# Side-chain swaps in a nanobody against Schizosaccharomyces pombe Ten1

The nanobody covered a surface of the Schizosaccharomyces pombe protein Ten1 formed by several strands and their adjoining loops, where valine, leucine and isoleucine side chains lay among charged residues. All structures and binding effects described here were computed, and none was tested by experiment.

Target sequence: MDSAKLIFINQINDCKDGQKLRFLGCVQSYKNGILRLIDGSSSVTCDVTVVLPDVSIQKHEWLNIVGRKRQDGIVDVLLIRSAVGINLPRYRQMVSERQKCD

Starting nanobody sequence: QVQLQESGGGLVQPGGSLRLSCAASGFTFSDYIMSWVRQAPGEGREWVSDIFPGSGRTFYADSVKGRFTIARDNVKNTLYLLMDSLKSDDTAVYYCARVRRGITDSDDLYDHWGQGTQVTVSS

In silico complex, binder last:
């Protein structure tokens, strides 16, 4: 099965076009099916028009995203999970450790 | 009741072509991302291709890129996989799968699967 690559937002531009990715980001804006996520100084634009027409998203909410990287660097979203209450330092350590194995 | 029913599989020689179909019912087909996923004997499931509604954007596994084409007909509620230049490594059961929508607690990308159609490529 094509497993999602676990990455940080600042690594998305280094991934292959079409790569299935999993990452965490904080909502900066959400309008007309376009979700802007940030983590520190890094950001990504996510197209959620297909998967999320019915649900409000709050600015500053943390989300876990699975999606496919487009050639233009936008992520076409496949799956959205809420990450309310996430321990960011522990999550970031887990990502770093997981990347050493893959 | 959501139903996905694949058809069009069969036996074909290497280099041959097939067109798979997946008839969808019980939901608004045009609202969903749809995927083809295959499973060879004794193997895990392998993602083959995605097609997004609206934009029509498509994605392919490296193993099939340039040989397979995913397509959808939102009037007929049918998903297609056009398979050209078939190789023995393409032998598998091919499944049509629907990608879930909304915010979820699940890591399972797909909420419905068809029963599959067998494709066999042998000389």
């Amino acid at each position: 099965m094509d497993s999602a690559k676990l990455i940080f937002i600042n690594q998305i531009n280094d991934c292959k076009d079409g790569q299935k990715l999993r990452f965490l980001g904080c909502v900066q804006s959400y309008k007309n099916g376009i979700l802007r996520l940030i983590d520190g100084s890094s950001s990504v634009t996510c197209d959620v028009t297909v998967v999320l027409p019915d649900v409000s998203i709050q600015k500053h909410e943390w989300l876990n995203i699975v999606g496919r990287k487009r050639q233009d660097g936008i992520v076409d979203v496949l799956l959205i999970r809420s990450a309310v209450g996430i321990n960011l330092p522990r999550y970031r350590q887990m990502v770093s450790e997981r990347q050493k194995c893959d | 009741q959501v139903q996905l029913q694949e058809s069009g599989g069969g036996l074909v020689q290497p280099g041959g072509s097939l067109r798979l179909s997946c008839a969808a019912s019980g939901f608004t087909f045009s609202d969903y991302i749809m995927s083809w996923v295959r499973q060879a004997p004794g193997e895990g499931r392998e993602w083959v291709s995605d097609i997004f509604p609206g934009s029509g954007r498509t994605f392919y596994a490296d193993s099939v890129k340039g040989r397979f084409t995913i397509a959808r007909d939102n009037v007929k509620n049918t998903l297609y996989l056009l398979m050209d230049s078939l190789k023995s490594d393409d032998t598998a059961v091919y499944y049509c799968a629907r990608v879930r929508r909304g915010i979820t607690d699940s890591d399972d990308l797909y909420d419905h699967w068809g029963q599959g159609t067998q494709v066999t490529v042998s000389s």

Numbering runs sequentially along each chain, with no antibody scheme applied. In the starting model, binder I33, F52 and L109 gathered around target L78, while binder D50, R57, D62 and D107 formed salt bridges with the target. The binder's CDR3 loop made backbone hydrogen bonds with target V51 and I80. Each variant was built on and compared with the current lead, the best design up to that point.

## P53V and D107W

With P53V and D107W in the binder, the complex was predicted to be more stable. In CDR2, valine rested on target V50 as proline had. In CDR3, D107 had formed salt bridges with target R22 and R81, whereas tryptophan lay against those arginines and also reached target N64 and V66. A broad aromatic ring can stack on arginine, which may have offset the lost charge pairing, but neither swap was tested alone. Both were carried forward.

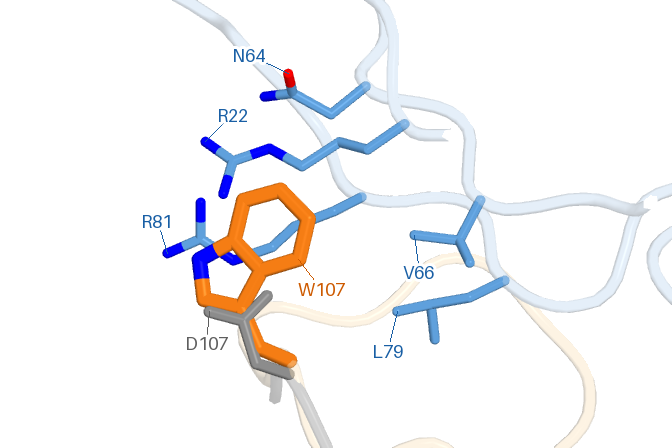
Binder D107W beside target R22, N64, V66, L79 and R81, with the old side chain in gray, the new one in orange and target residues in blue. The close-ups each come from a single predicted structure, whose polar contacts are dashed; the text counts only contacts that most of the models share.

## D108L

The computed effect of D108L on binding was neutral. This CDR3 residue only grazed target L79, whether as aspartate or as leucine, so there was probably little surface for a hydrophobic side chain to bury. Contacts shifted elsewhere without net benefit, and the current lead was kept.

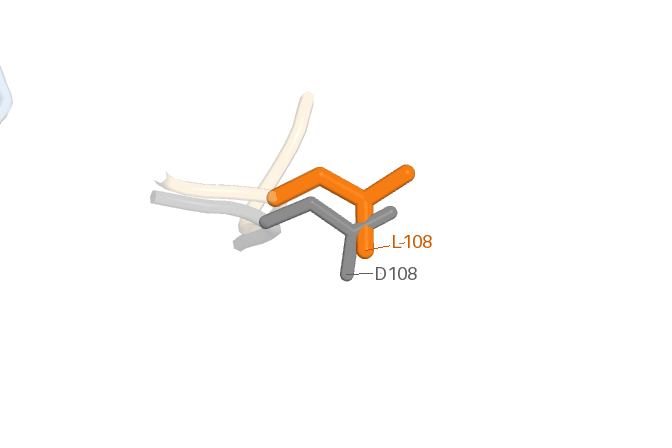
Binder D108L, with no target residue near enough to be drawn.

## I103G and W107D

When I103G and W107D were present, the binder's predicted hold on the target loosened greatly. In the current lead, CDR3 residue I103 had nestled among target L52, I57, I80 and S82, and W107 had covered the patch around target R22 and R81. The variant could not be placed reliably on the target.

Aspartate at 107 had been compatible with the starting interface, which made I103G the likelier cause. Glycine would both remove a hydrophobic anchor and make the loop more flexible. The variant was discarded.

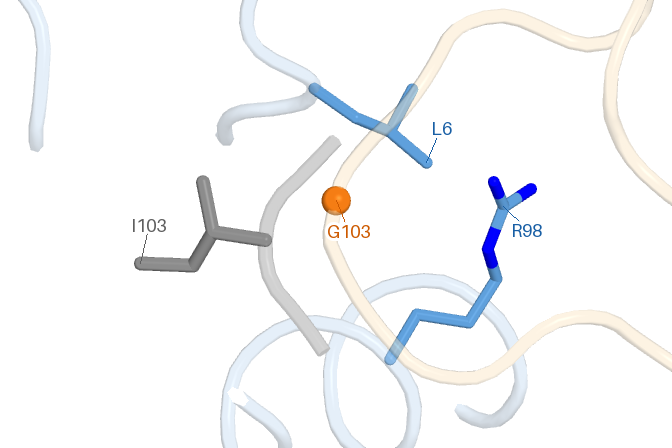
Binder I103G, with the old binder overlaid on the new pose and target L6 and R98 drawn.

## F59E and T104L

Swapping in F59E and T104L left the nanobody a much weaker predicted binder. In CDR2, F59 had spanned target G18, R68 and D76, but glutamate touched only R68. Losing the ring and bringing a negative charge near target D76 were plausible costs.

In CDR3, L104 kept the backbone hydrogen bond to target I80 and added another to S82, but lost threonine's contact with target L79. This variant could not separate the swaps, and the current lead stood.

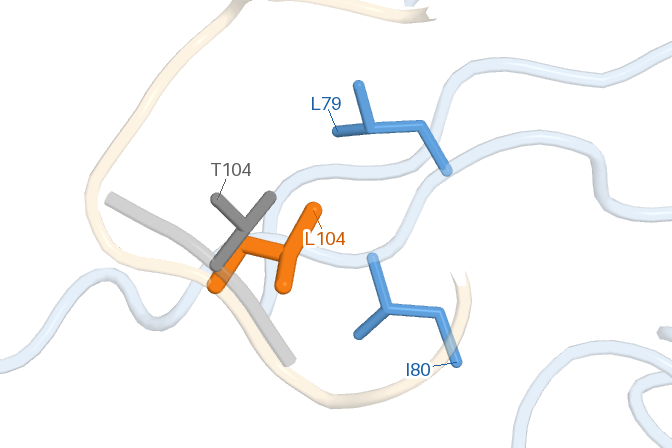
Binder T104L beside target L79 and I80.

## F59E and R101W

For F59E with R101W, predicted affinity was sharply diminished versus the current lead. Binder R101, in CDR3, had donated a hydrogen bond to the backbone of target V50 and leaned on target P53. No dependable binding geometry emerged, so the new contacts could not be read. Another large loss involving F59E suggested that the ring at 59 mattered, although the bulky tryptophan may also have contributed. Neither swap was kept.

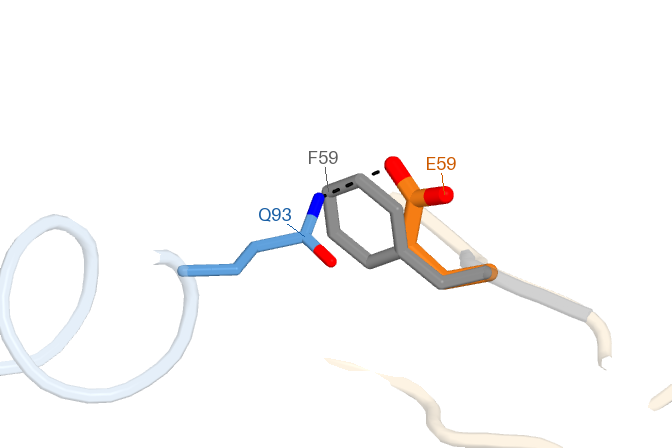
Binder F59E, with the old binder overlaid on the new pose and target Q93 drawn.

## G102Y and L109W

Here G102Y and L109W, both in CDR3, lowered modelled binding by a wide margin. Binder G102 had paired backbone to backbone with target V51, and L109 had sat on target L78. The variant bound in a different pose, with W109 against target L6, Y91, M94 and R98, and Y102 just brushing target R98 and C101. One or both large rings may have been too bulky for the original site, or the loop may have needed glycine's backbone freedom. The current lead was unchanged.

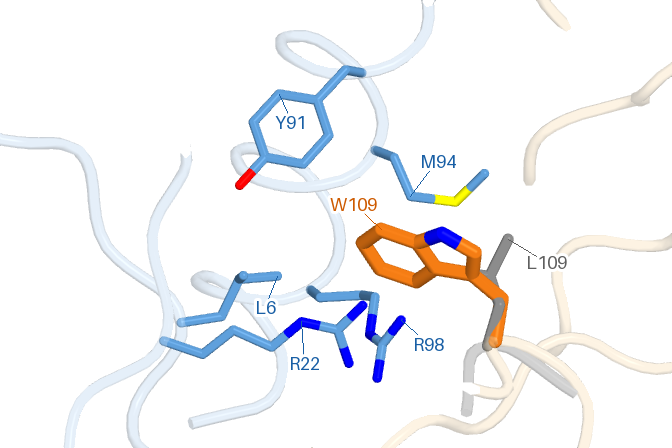
Binder L109W, with the old binder overlaid on the new pose and target L6, R22, Y91, M94 and R98 drawn.

## Y110W

Once the binder acquired Y110W, the complex was predicted to be less stable. Tyrosine at this CDR3 position had touched target M1, whereas tryptophan found no consistent partner. Despite some new contacts elsewhere, binder G102 lost its backbone hydrogen bond to target V51, and binder I103 came away from target L52. The larger ring may therefore have disturbed the seating of the loop. Tyrosine was retained.

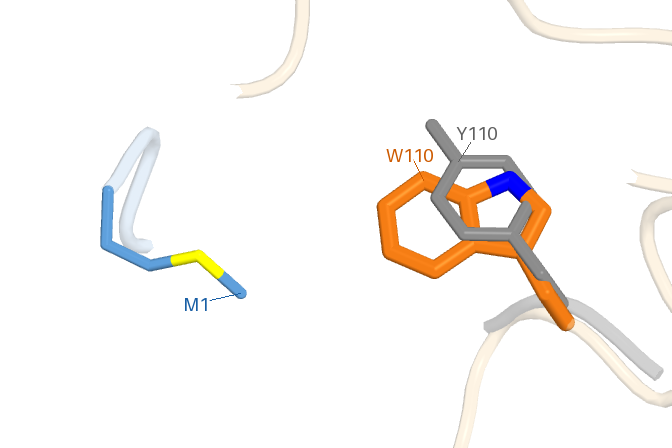
Binder Y110W beside target M1.

## I103V

The predicted effect of I103V on binding was neutral. Valine, shorter by one carbon but still branched and hydrophobic, met target L52, I57, I80 and S82 just as isoleucine had. It appeared to fill the site adequately in this background, but offered no advantage, so the current lead kept I103.

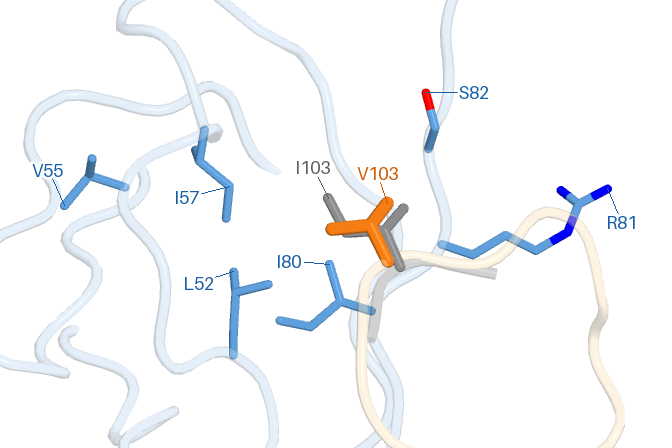
Binder I103V among target L52, V55, I57, I80, R81 and S82.

## T104L and W107D

With T104L and W107D present, the binder's predicted hold on the target tightened. Like threonine, L104 lay on target L79 and made a backbone hydrogen bond with target I80. D107 gave up tryptophan's packing and restored the salt bridges to target R22 and R81. Among other shifts, binder L109 now reached target L79 as well.

Leucine plausibly suited the nonpolar L79 better than threonine did, while aspartate complemented the arginines, though their shares of the gain were not resolved. The result also pointed to F59E as the main liability in its earlier pairing with T104L. This variant became the current lead, differing from the start by P53V and T104L.

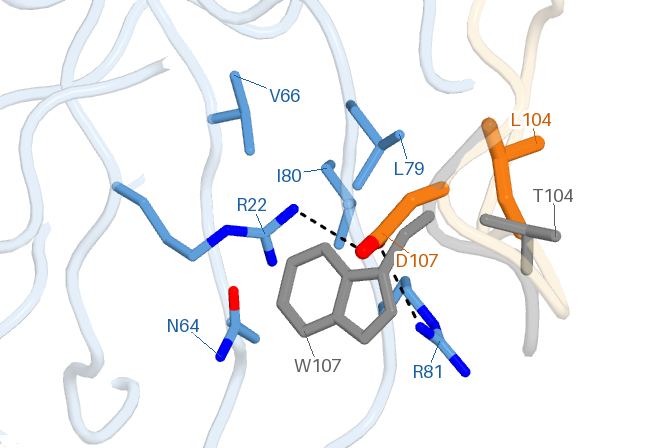
Binder W107D and T104L beside target R22, N64, V66, L79, I80 and R81.

## I103V alongside L104 and D107

Swapping I103V into the new lead left the nanobody a weaker predicted binder. Isoleucine had contacted target V55, I80 and R81. Valine kept I80 and R81 and picked up S82, but no longer reached V55, and binder R101 lost its hydrogen bond to the backbone of target V50.

The same swap had been neutral before, which suggested that the changes at 104 and 107 had seated the loop so that isoleucine's extra length mattered. I103 stayed.

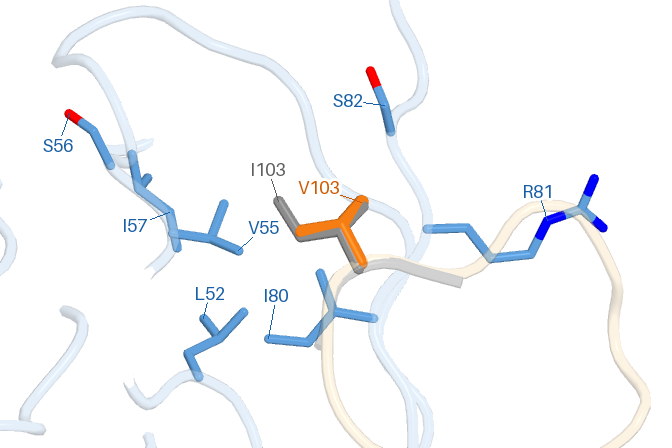
Binder I103V among target L52, V55, S56, I57, I80, R81 and S82.

## F59Y

For F59Y, predicted affinity was slightly improved over the current lead. Tyrosine preserved the ring's contacts with target G18, R68 and D76 and added a hydrogen bond to D76. Unlike glutamate, it offered that carboxylate a hydrogen-bond donor without sacrificing aromatic packing, a likely source of the small gain. F59Y was carried forward.

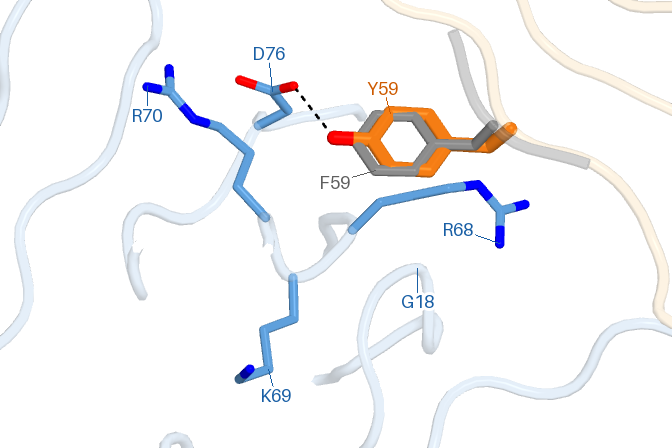
Binder F59Y beside target G18, R68, K69, R70 and D76.

## Y59F and V99R

Here Y59F and V99R lowered computed binding severely, and the models yielded no trustworthy arrangement of the complex. Y59F merely restored the previous lead, which had been only slightly behind, so most of the loss was attributable to V99R. Binder V99, near the start of CDR3, had made only glancing contact with target L78, too little to explain the result. A long, charged side chain there may have disrupted the loop or the nonpolar cluster around L78. The current lead was kept.

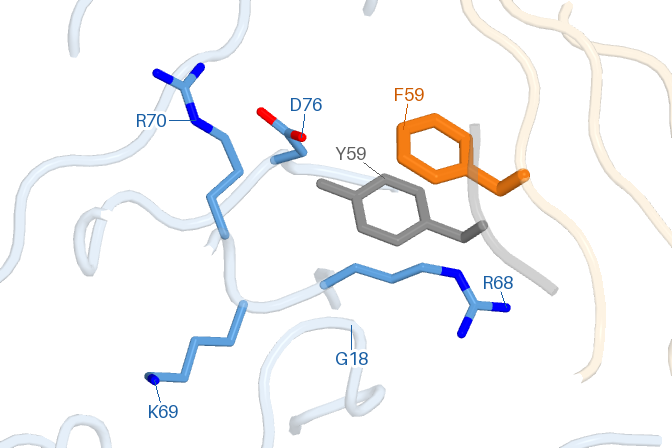
Binder Y59F beside target G18, R68, K69, R70 and D76.

## I33V and V53I

After the binder acquired I33V and V53I, the complex was predicted to be about as stable as before. In CDR1, the shorter V33 still touched target V50 but lost target L78, while I53 in CDR2 rested on V50 as valine had. Either these conservative changes were each tolerated or their effects cancelled. Neither was adopted.

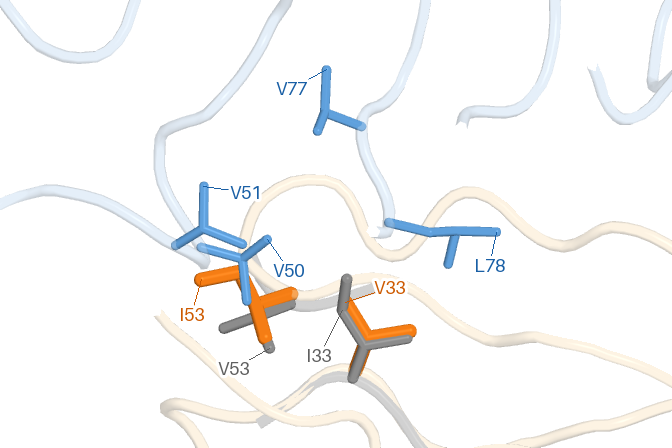
Binder I33V and V53I beside target V50, V51, V77 and L78.

## D31V and R57Y

The modelled effect of D31V and R57Y on binding was neutral. In CDR1, D31 had scarcely reached target V50, and valine made no lasting contact. In CDR2, R57 had formed salt bridges with target D47 and D76 while lying close to the positively charged target R70. Tyrosine lost those bridges but still lay against R70, and binder S55 gained a hydrogen bond to target D76.

Relief of charge repulsion and the new bond may have balanced the losses, which included hydrogen bonds from CDR3 to the backbone of target V50 and V51. The current lead remained in place.

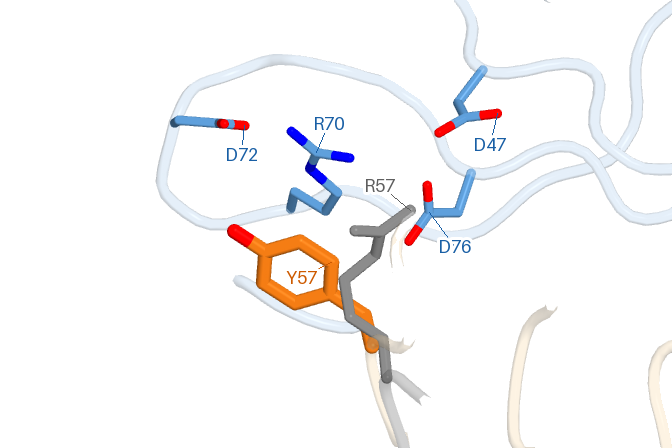
Binder R57Y beside target D47, R70, D72 and D76.

## V53K and L104Y

When V53K and L104Y were present, the binder's predicted hold on the target loosened. K53 still touched target V50, but brought a charge to a nonpolar contact. Y104 kept the backbone hydrogen bond with target I80, yet both it and binder L109 lost contact with target L79, and binder D105 lost its backbone hydrogen bond to target R81. Either swap could have been responsible, and neither was kept.

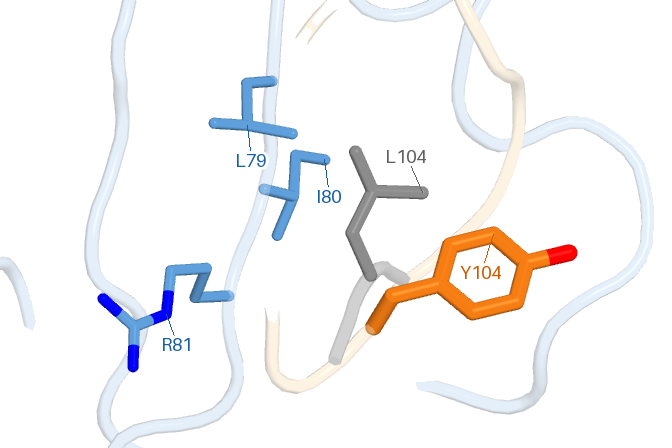
Binder L104Y beside target L79, I80 and R81.

## The resulting design

The best design overall carried P53V, F59Y and T104L. It was predicted to bind far better than the starting nanobody, and its interface was modelled with confidence.

Final sequence: QVQLQESGGGLVQPGGSLRLSCAASGFTFSDYIMSWVRQAPGEGREWVSDIFVGSGRTYYADSVKGRFTIARDNVKNTLYLLMDSLKSDDTAVYYCARVRRGILDSDDLYDHWGQGTQVTVSS

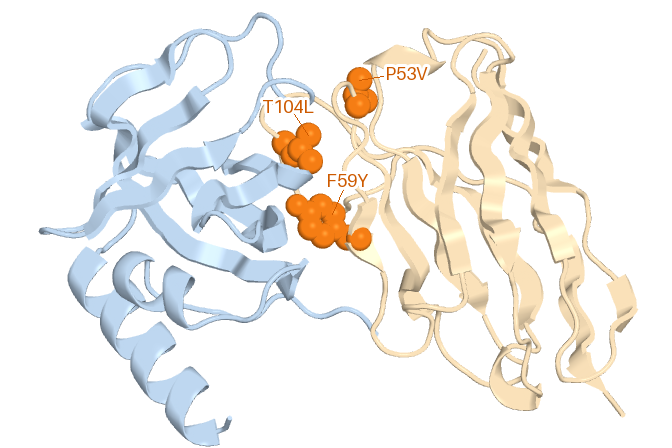
The whole final complex, with the target in pale blue, the binder in pale orange and the side chains changed by P53V, F59Y and T104L as orange spheres.

## What Ten1 wants from a binder

The predictions favored medium-sized aliphatic side chains over the target's nonpolar residues: binder I33 and V53 on target V50, binder L104 and L109 on target L79, and binder I33 and L109, joined by the aromatic F52, on target L78. Isoleucine was the most dependable choice at binder 103, since valine matched it in only one background. The favored CDR3 also paired its backbone with target V51 and I80, through G102 and L104.

Around this center, the predictions favored an aromatic ring at binder 59, with a slight preference for a tyrosine able to hydrogen bond to target D76. Acidic binder residues faced basic target residues, with D50 at R68, D62 at K16 and D107 at R22 and R81, although the first two were never varied and tryptophan was also accommodated at 107. Binder positions 31, 57 and 108 accepted the swaps tried without net gain.

The predictions argued against arginine at binder 99 and tryptophan at 110. Less certainly, because the swaps came in pairs, they also disfavored glutamate at 59, glycine at 103, lysine at 53 and large aromatic side chains at 101, 102, 104 and 109.